# Side-chain swaps in an antibody against ferrous iron transport protein A

A lysine projects from a loop of the target, ferrous iron transport protein A from Oscillospiraceae, into a cluster of acidic side chains on an antibody Fv.

Target sequence: MWAEQSVTGRANPAPIGGVIPLAMADAGVEMQVMSVKGKEDTKRFLETLGFTKGSEVSVVNRMGGNVIVRVKESRVAISQSMAAKILCCGKE

Starting Fv: VH: QVQLQQSGAELMKPGASVKISCKATGYTFTDYFMEWVKQRPGHGLEWIGEILMEDGEAHYNEKFKGKATFTADKSSNTAYMQLSSLTSEDSAVYYCARDDYSSFSYLAYWGQGTSVTVSS VL: DIKMTQSPSSMYASLGERVTITCKASQDIDSLLNWFQQKPGKSPKTLIYRAKYLADGVPSRFSGSGSGQDYSLTISSLEYEDMGIYYCLQYYTDPYTFGSGTKLEIK

That lysine is Lys37, and it starts out salt-bridged to HC Glu35, HC Glu50 and HC Asp99. HC and LC mark the antibody's heavy and light chains, each numbered sequentially, and residues without a chain label belong to the target. All structures and outcomes here are computed, and none has been checked by experiment. Each mutant is compared with the parent sequence, the best design up to that point.

## HC Phe104→His

What happens when a CDR-H3 ring becomes polar?

Result: Predicted affinity is about unchanged, and the parent sequence stays. Phenylalanine only grazes Gly17, Gly18 and Val19, while histidine rests against Pro15 and Gly18. This target loop seems to accept either ring.

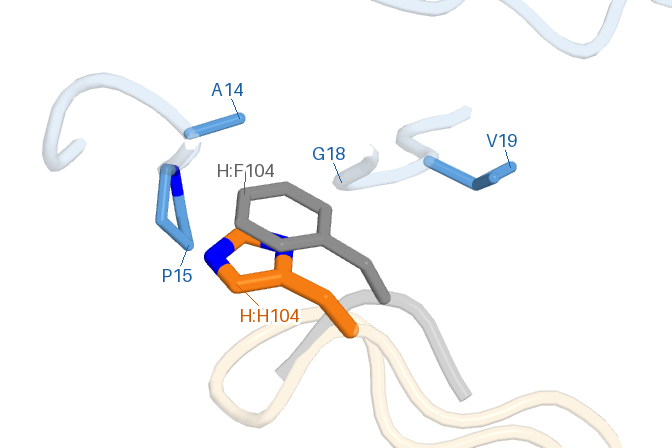
HC Phe104→His near Pro15 and Gly18, with the old binder laid onto the new pose, the old side chain gray, the new one orange and target residues blue. These views use one predicted model apiece and draw its polar contacts as dashes; the text goes by what most predictions agree on, which may be fewer bonds.

## HC Phe33→Tyr, HC Glu57→Asp and HC Phe104→Arg

How does a swap in each heavy-chain CDR affect the complex?

Result: The mutant is predicted to bind more weakly. In the parent sequence, HC Phe33 lies against Lys37 and Lys85, and HC Glu57 hydrogen-bonds to Thr42 and pairs with Lys85. A shorter aspartate might not reach those partners, but the mutant cannot be placed reliably on the target, so the cause remains open.

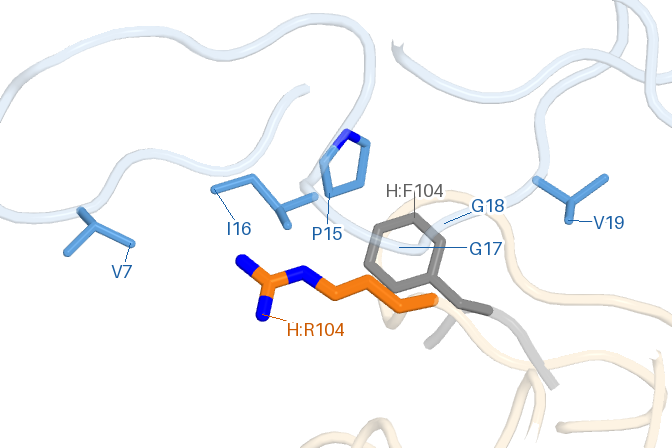
HC Phe104→Arg beside the target stretch from Pro15 to Val19.

## HC Asp31→Gln

What does a longer, neutral side chain do in CDR-H1?

Result: The swap is predicted to stabilize the complex and is carried forward. Aspartate sits against Met24, whereas glutamine lightly brushes Pro21, Ala23, Met24, Gln80 and Ala84. Elsewhere, HC Phe29 reaches Met24, and HC Phe104 gains contact with Ala14 and a backbone-to-backbone hydrogen bond with Val19. These adjustments may outweigh the loss of the salt bridge from HC Asp99 to Lys37.

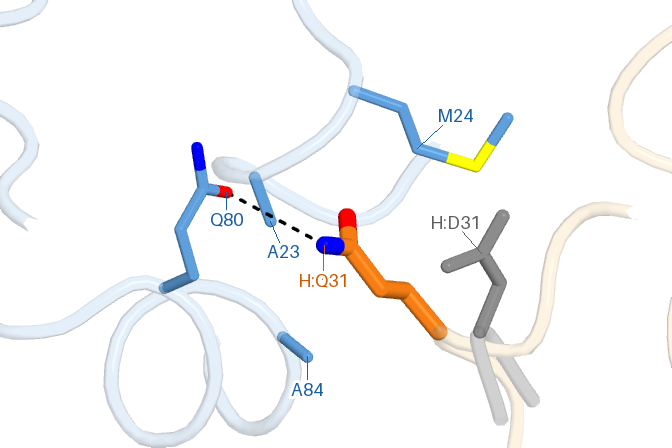
HC Asp31→Gln with Ala23, Met24, Gln80 and Ala84.

## HC Glu50→Asp, HC Phe104→His and LC Asp30→Ser

How does the CDR-H3 histidine fare alongside a shorter CDR-H2 acid and a CDR-L1 serine?

Result: The mutant is expected to bind about as tightly as the parent sequence and is not kept. HC Asp50 retains the salt bridge to Lys37 without glutamate's packing, and LC Tyr96 gains a hydrogen bond to that lysine. HC His104 preserves phenylalanine's loop contacts and adds packing against Val19. Neither residue at LC position 30 steadily engages the target.

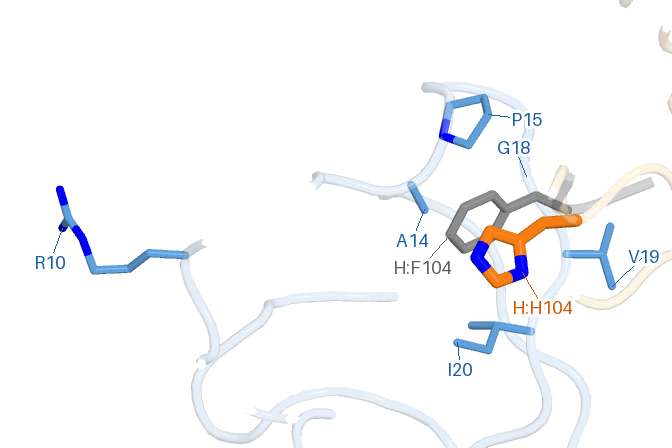
HC Phe104→His with Ala14, Pro15, Gly18, Val19 and Ile20.

## LC Tyr92→Trp

What is the effect of a larger ring in CDR-L3?

Result: Tryptophan is expected to reduce affinity. Both residues lie against Lys53 and make a backbone hydrogen bond with it. Farther away, HC Phe104 loses Ala14, LC Tyr49 loses Val19, and LC Tyr53 no longer bonds to Glu92, suggesting that the added bulk disturbs the wider fit.

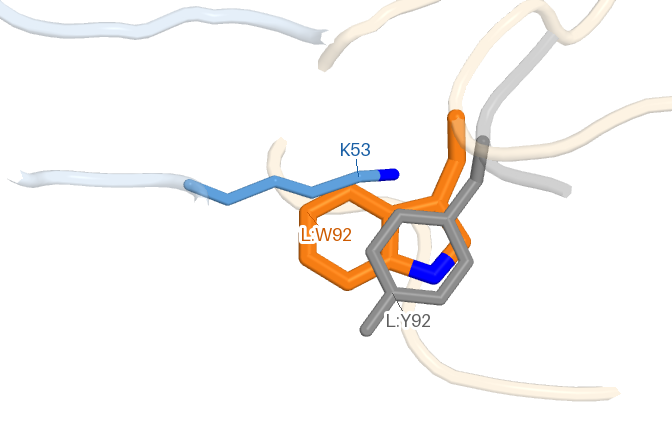
LC Tyr92→Trp next to Lys53.

## HC Leu52→Tyr, LC Tyr53→Gln and LC Asp94→Glu

What if CDR-H2 gains a ring, CDR-L2 gives one up and a CDR-L3 acid lengthens?

Result: Together the swaps are predicted to destabilize the complex. HC Tyr52 covers Ser81, Ala84 and Lys85 as leucine does, and LC Glu94 still pairs with Lys43. LC Gln53, however, merely skims Gly17, where tyrosine lies along Ile16 and Gly17 and bonds to Glu92. That loss is a plausible cause, though it is not tested alone.

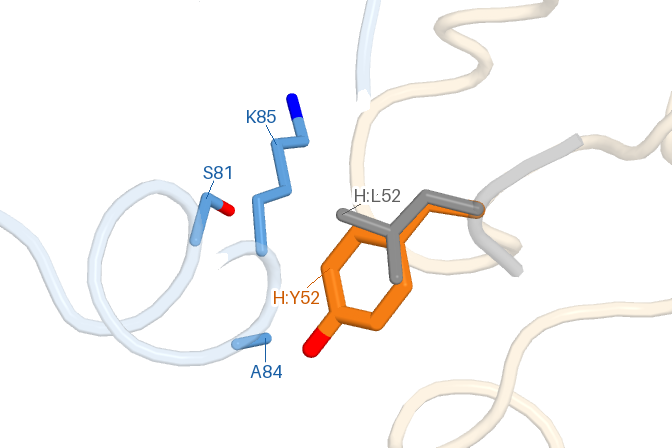
HC Leu52→Tyr with Ser81, Ala84 and Lys85.

## HC Ser102→Ile

How does a branched, hydrophobic side chain behave at this CDR-H3 position?

Result: It is expected to hurt binding. Neither residue has a lasting contact with the target. HC Tyr32 gains Met24 and HC Asp55 bonds to Ser81, but Val19 loses its backbone bond with HC Phe104 and its contact with LC Tyr49. Isoleucine may act indirectly by reshaping CDR-H3.

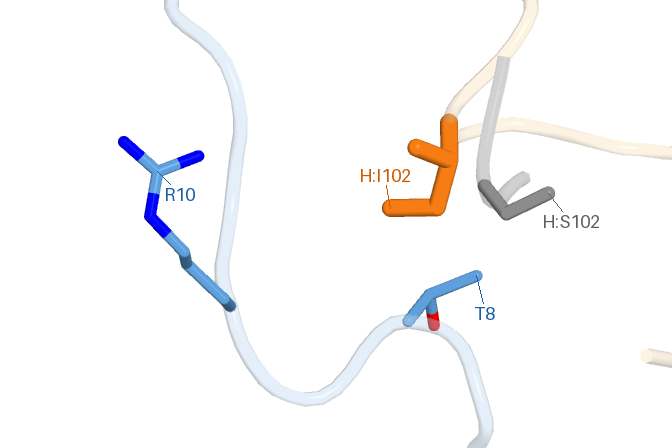
HC Ser102→Ile with Thr8 and Arg10.

## HC Glu35→Lys, HC Tyr101→His and LC Tyr53→Phe

What follows from reversing a CDR-H1 charge while replacing tyrosines in CDR-H3 and CDR-L2?

Result: This mutant is predicted to bind far more weakly. The salt bridge from HC Glu35 to Lys37 disappears, and the new lysine finds no stable partner. HC His101 keeps Met24 but loses Pro21, and LC Phe53 lacks the hydroxyl to bond with Glu92. Repulsion near Lys37 is the likeliest explanation, although the other swaps may contribute.

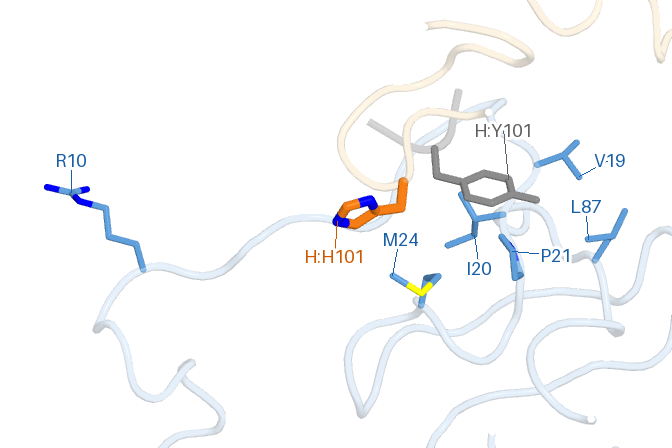
HC Tyr101→His with Ile20, Pro21 and Met24.

## HC Leu52→Gln, HC Tyr101→Ile and HC Phe104→Ile

How does the target respond to a CDR-H2 amide and to isoleucines in place of CDR-H3 rings?

Result: The combination is expected to reduce affinity sharply. HC Gln52 trades packing against Ser81 and Ala84 for hydrogen bonds to Lys85 and the Ser81 backbone. HC Ile101 leaves Pro21 and Met24. HC Ile104 meets Val19 and Ile20 but loses Ala14, Pro15, Gly18 and the backbone bond. A branched side chain may fit this loop less well than a flat ring, but its share is unknown.

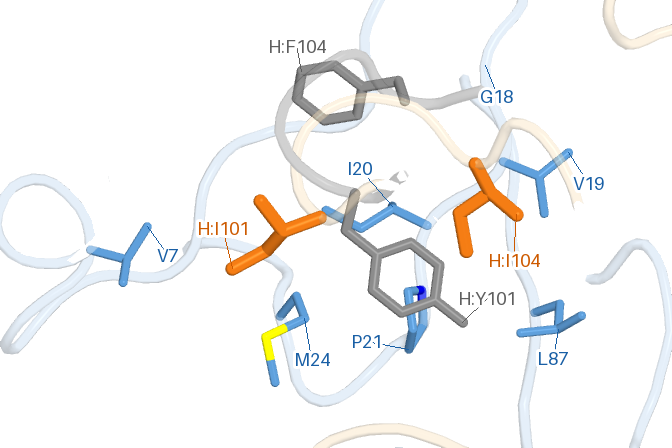
HC Phe104→Ile and HC Tyr101→Ile with Val19, Ile20, Pro21 and Met24.

## HC Gln31→Asp, HC Phe33→Trp and HC Phe104→Pro

What happens when CDR-H1 regains its aspartate and takes a larger ring, while proline enters CDR-H3?

Result: These swaps are predicted to destabilize the complex greatly. The antibody shifts, with HC Asp31 bonding to Gln80 and HC Trp33 leaving Lys85 for the Ala84 backbone. HC Pro104 holds none of phenylalanine's contacts. Proline restricts the backbone and has no amide hydrogen, which could explain the lost bond with Val19, though any of the swaps might drive the shift.

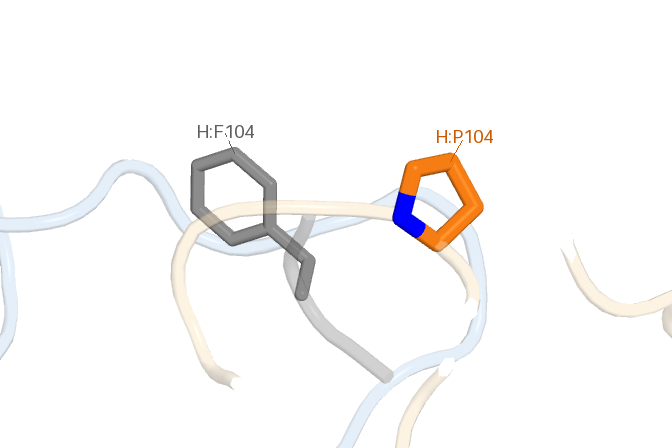
HC Phe104→Pro, with the old binder laid onto the new pose and no target residue near enough to draw.

## HC Phe104→Ser

What does a small, polar side chain do here on its own?

Result: Serine is expected to hurt binding. It touches only Gly18, giving up Ala14, Pro15, Ile20 and the backbone bond with Val19, and HC Tyr106 loses Val19 and Met34. Serine's backbone could make the same bond, so the ring probably helps hold the loops together.

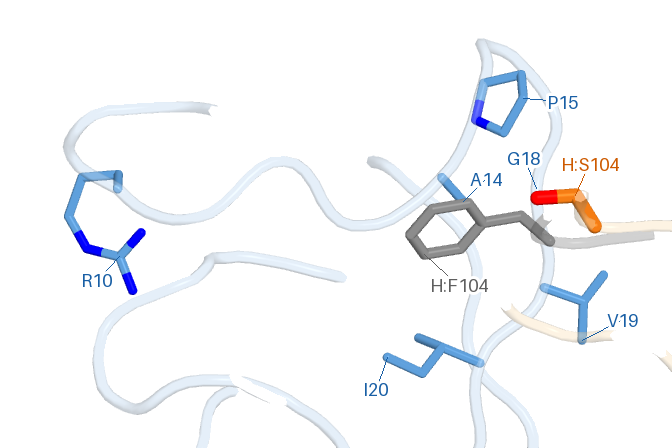
HC Phe104→Ser with Ala14, Pro15, Gly18 and Val19.

## HC Ser102→Thr, HC Phe104→His and LC Tyr92→Asn

How do threonine and histidine in CDR-H3 combine with a small amide in CDR-L3?

Result: The mutant is predicted to bind more tightly and becomes the parent sequence. HC His104 keeps the loop contacts and adds packing against Val19. LC Asn92 hydrogen-bonds to Lys53 without tyrosine's packing, while HC Thr102, like serine, makes no consistent contact. Histidine appears earlier in mutants with no predicted gain, so the benefit may depend on the other swaps or on the combination.

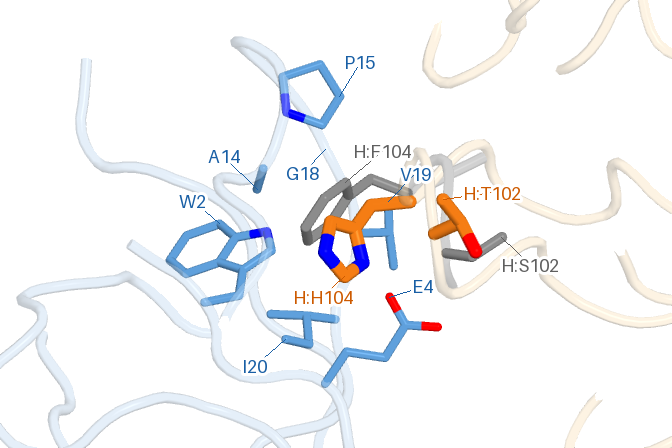
HC Phe104→His and HC Ser102→Thr with Ala14, Pro15, Gly18, Val19 and Ile20.

## HC Glu50→Asp, HC Ser105→Val and LC Asp30→Ser

What if the shorter CDR-H2 acid and the CDR-L1 serine come with a CDR-H3 valine?

Result: This set is expected to reduce affinity. HC Asp50 still pairs with Lys37, HC position 105 remains without a steady partner, and LC position 30 still only grazes Lys53. However, LC Tyr49 in the framework loses Gly18 and Val19. Since an earlier mutant tolerates the other two swaps, an indirect effect of valine is a reasonable suspicion.

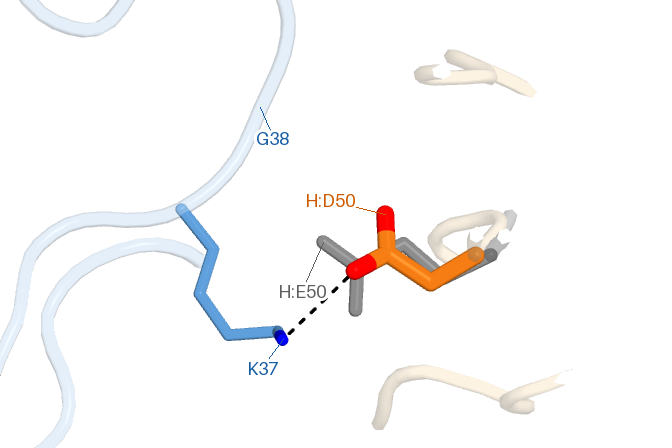
HC Glu50→Asp with Lys37 and Gly38.

## HC Glu50→Asp, HC Asp100→Ser and HC Tyr101→Glu

What if the shorter CDR-H2 acid comes with a negative charge moved one place along CDR-H3?

Result: These swaps are expected to enhance affinity, and all enter the parent sequence. HC Asp50 keeps the salt bridge to Lys37, whose hydrogen bond passes from HC Tyr106 to LC Tyr96. That exchange accompanies every HC Asp50 mutant, whatever its outcome. HC position 100 has no firm contact before or after, and HC Glu101 gives up tyrosine's contact with Met24. The contacts do not explain the gain.

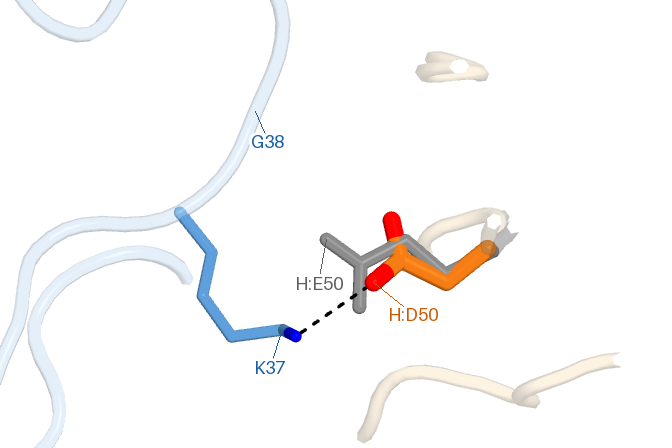
HC Glu50→Asp beside Lys37 and Gly38.

## HC Phe33→Tyr, HC Asp55→Asn and LC Leu32→Pro

How do a CDR-H1 hydroxyl, a CDR-H2 amide and a CDR-L1 proline act together?

Result: The mutant is predicted to bind much more weakly. The antibody moves, and HC Tyr33 keeps Lys37 but leaves Lys85 for Pro21, Leu87 and a bond to the Ala84 backbone. HC Asn55 loses both Ser81 and the salt bridge to Lys85, while LC Pro32 still meets Met34. A looser hold on Lys85 may be responsible, though no swap is isolated.

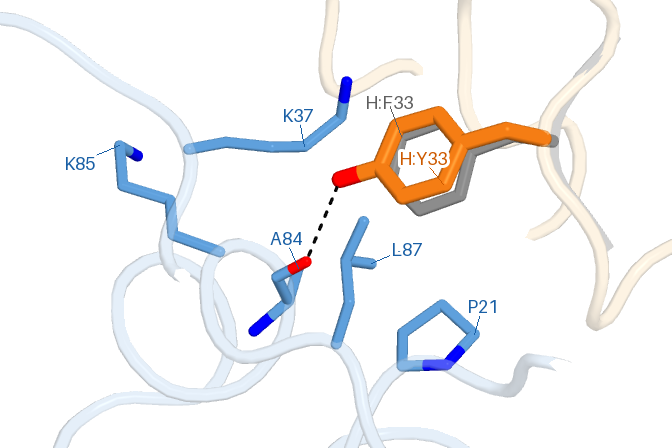
HC Phe33→Tyr with Pro21, Lys37, Ala84, Lys85 and Leu87, the old binder laid onto the new pose.

## Which design comes out best?

The best design carries HC Asp31→Gln, HC Glu50→Asp, HC Asp100→Ser, HC Tyr101→Glu, HC Ser102→Thr, HC Phe104→His and LC Tyr92→Asn. It is predicted to bind far more tightly than the starting Fv, and its interface is modelled with confidence.

Final Fv: VH: QVQLQQSGAELMKPGASVKISCKATGYTFTQYFMEWVKQRPGHGLEWIGDILMEDGEAHYNEKFKGKATFTADKSSNTAYMQLSSLTSEDSAVYYCARDSETSHSYLAYWGQGTSVTVSS VL: DIKMTQSPSSMYASLGERVTITCKASQDIDSLLNWFQQKPGKSPKTLIYRAKYLADGVPSRFSGSGSGQDYSLTISSLEYEDMGIYYCLQYNTDPYTFGSGTKLEIK

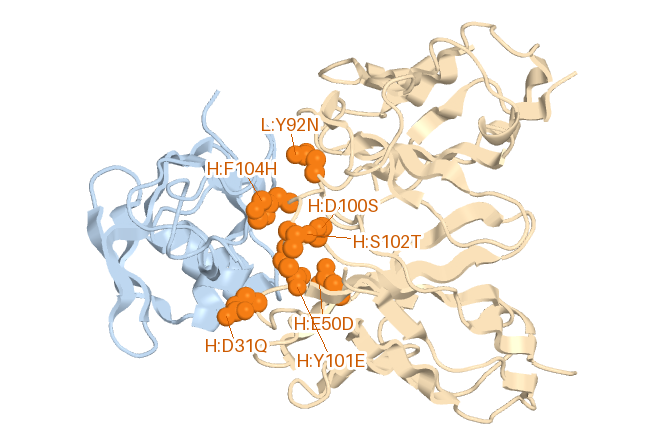
The final complex, with the target pale blue, the binder pale orange and side chains that differ from the start as orange spheres.

## What does this target want from a binder?

The predictions favor acids facing the target's lysines: HC Glu35 and either acid at HC position 50 for Lys37, HC Asp55 and HC Glu57 for Lys85, and LC Asp94 for Lys43. Nonpolar side chains support these pairs, with HC Phe33 against Lys37 and Lys85, and HC Leu52 on the helix bearing Ser81 and Ala84.

They also favor a flat ring, histidine or phenylalanine, at HC position 104, lying along the loop from Ala14 to Ile20 with its backbone bonded to Val19. Near Met24, glutamine is preferred to aspartate at HC position 31. A small amide at LC position 92 suffices for Lys53, and HC position 101 need not be aromatic.

Single swaps argue against HC Ser104, HC Ile102 and LC Trp92. With less certainty, combined swaps argue against a positive charge at HC position 35, larger rings at HC position 33, removal of the acid at HC position 55, and proline, isoleucine or arginine at HC position 104.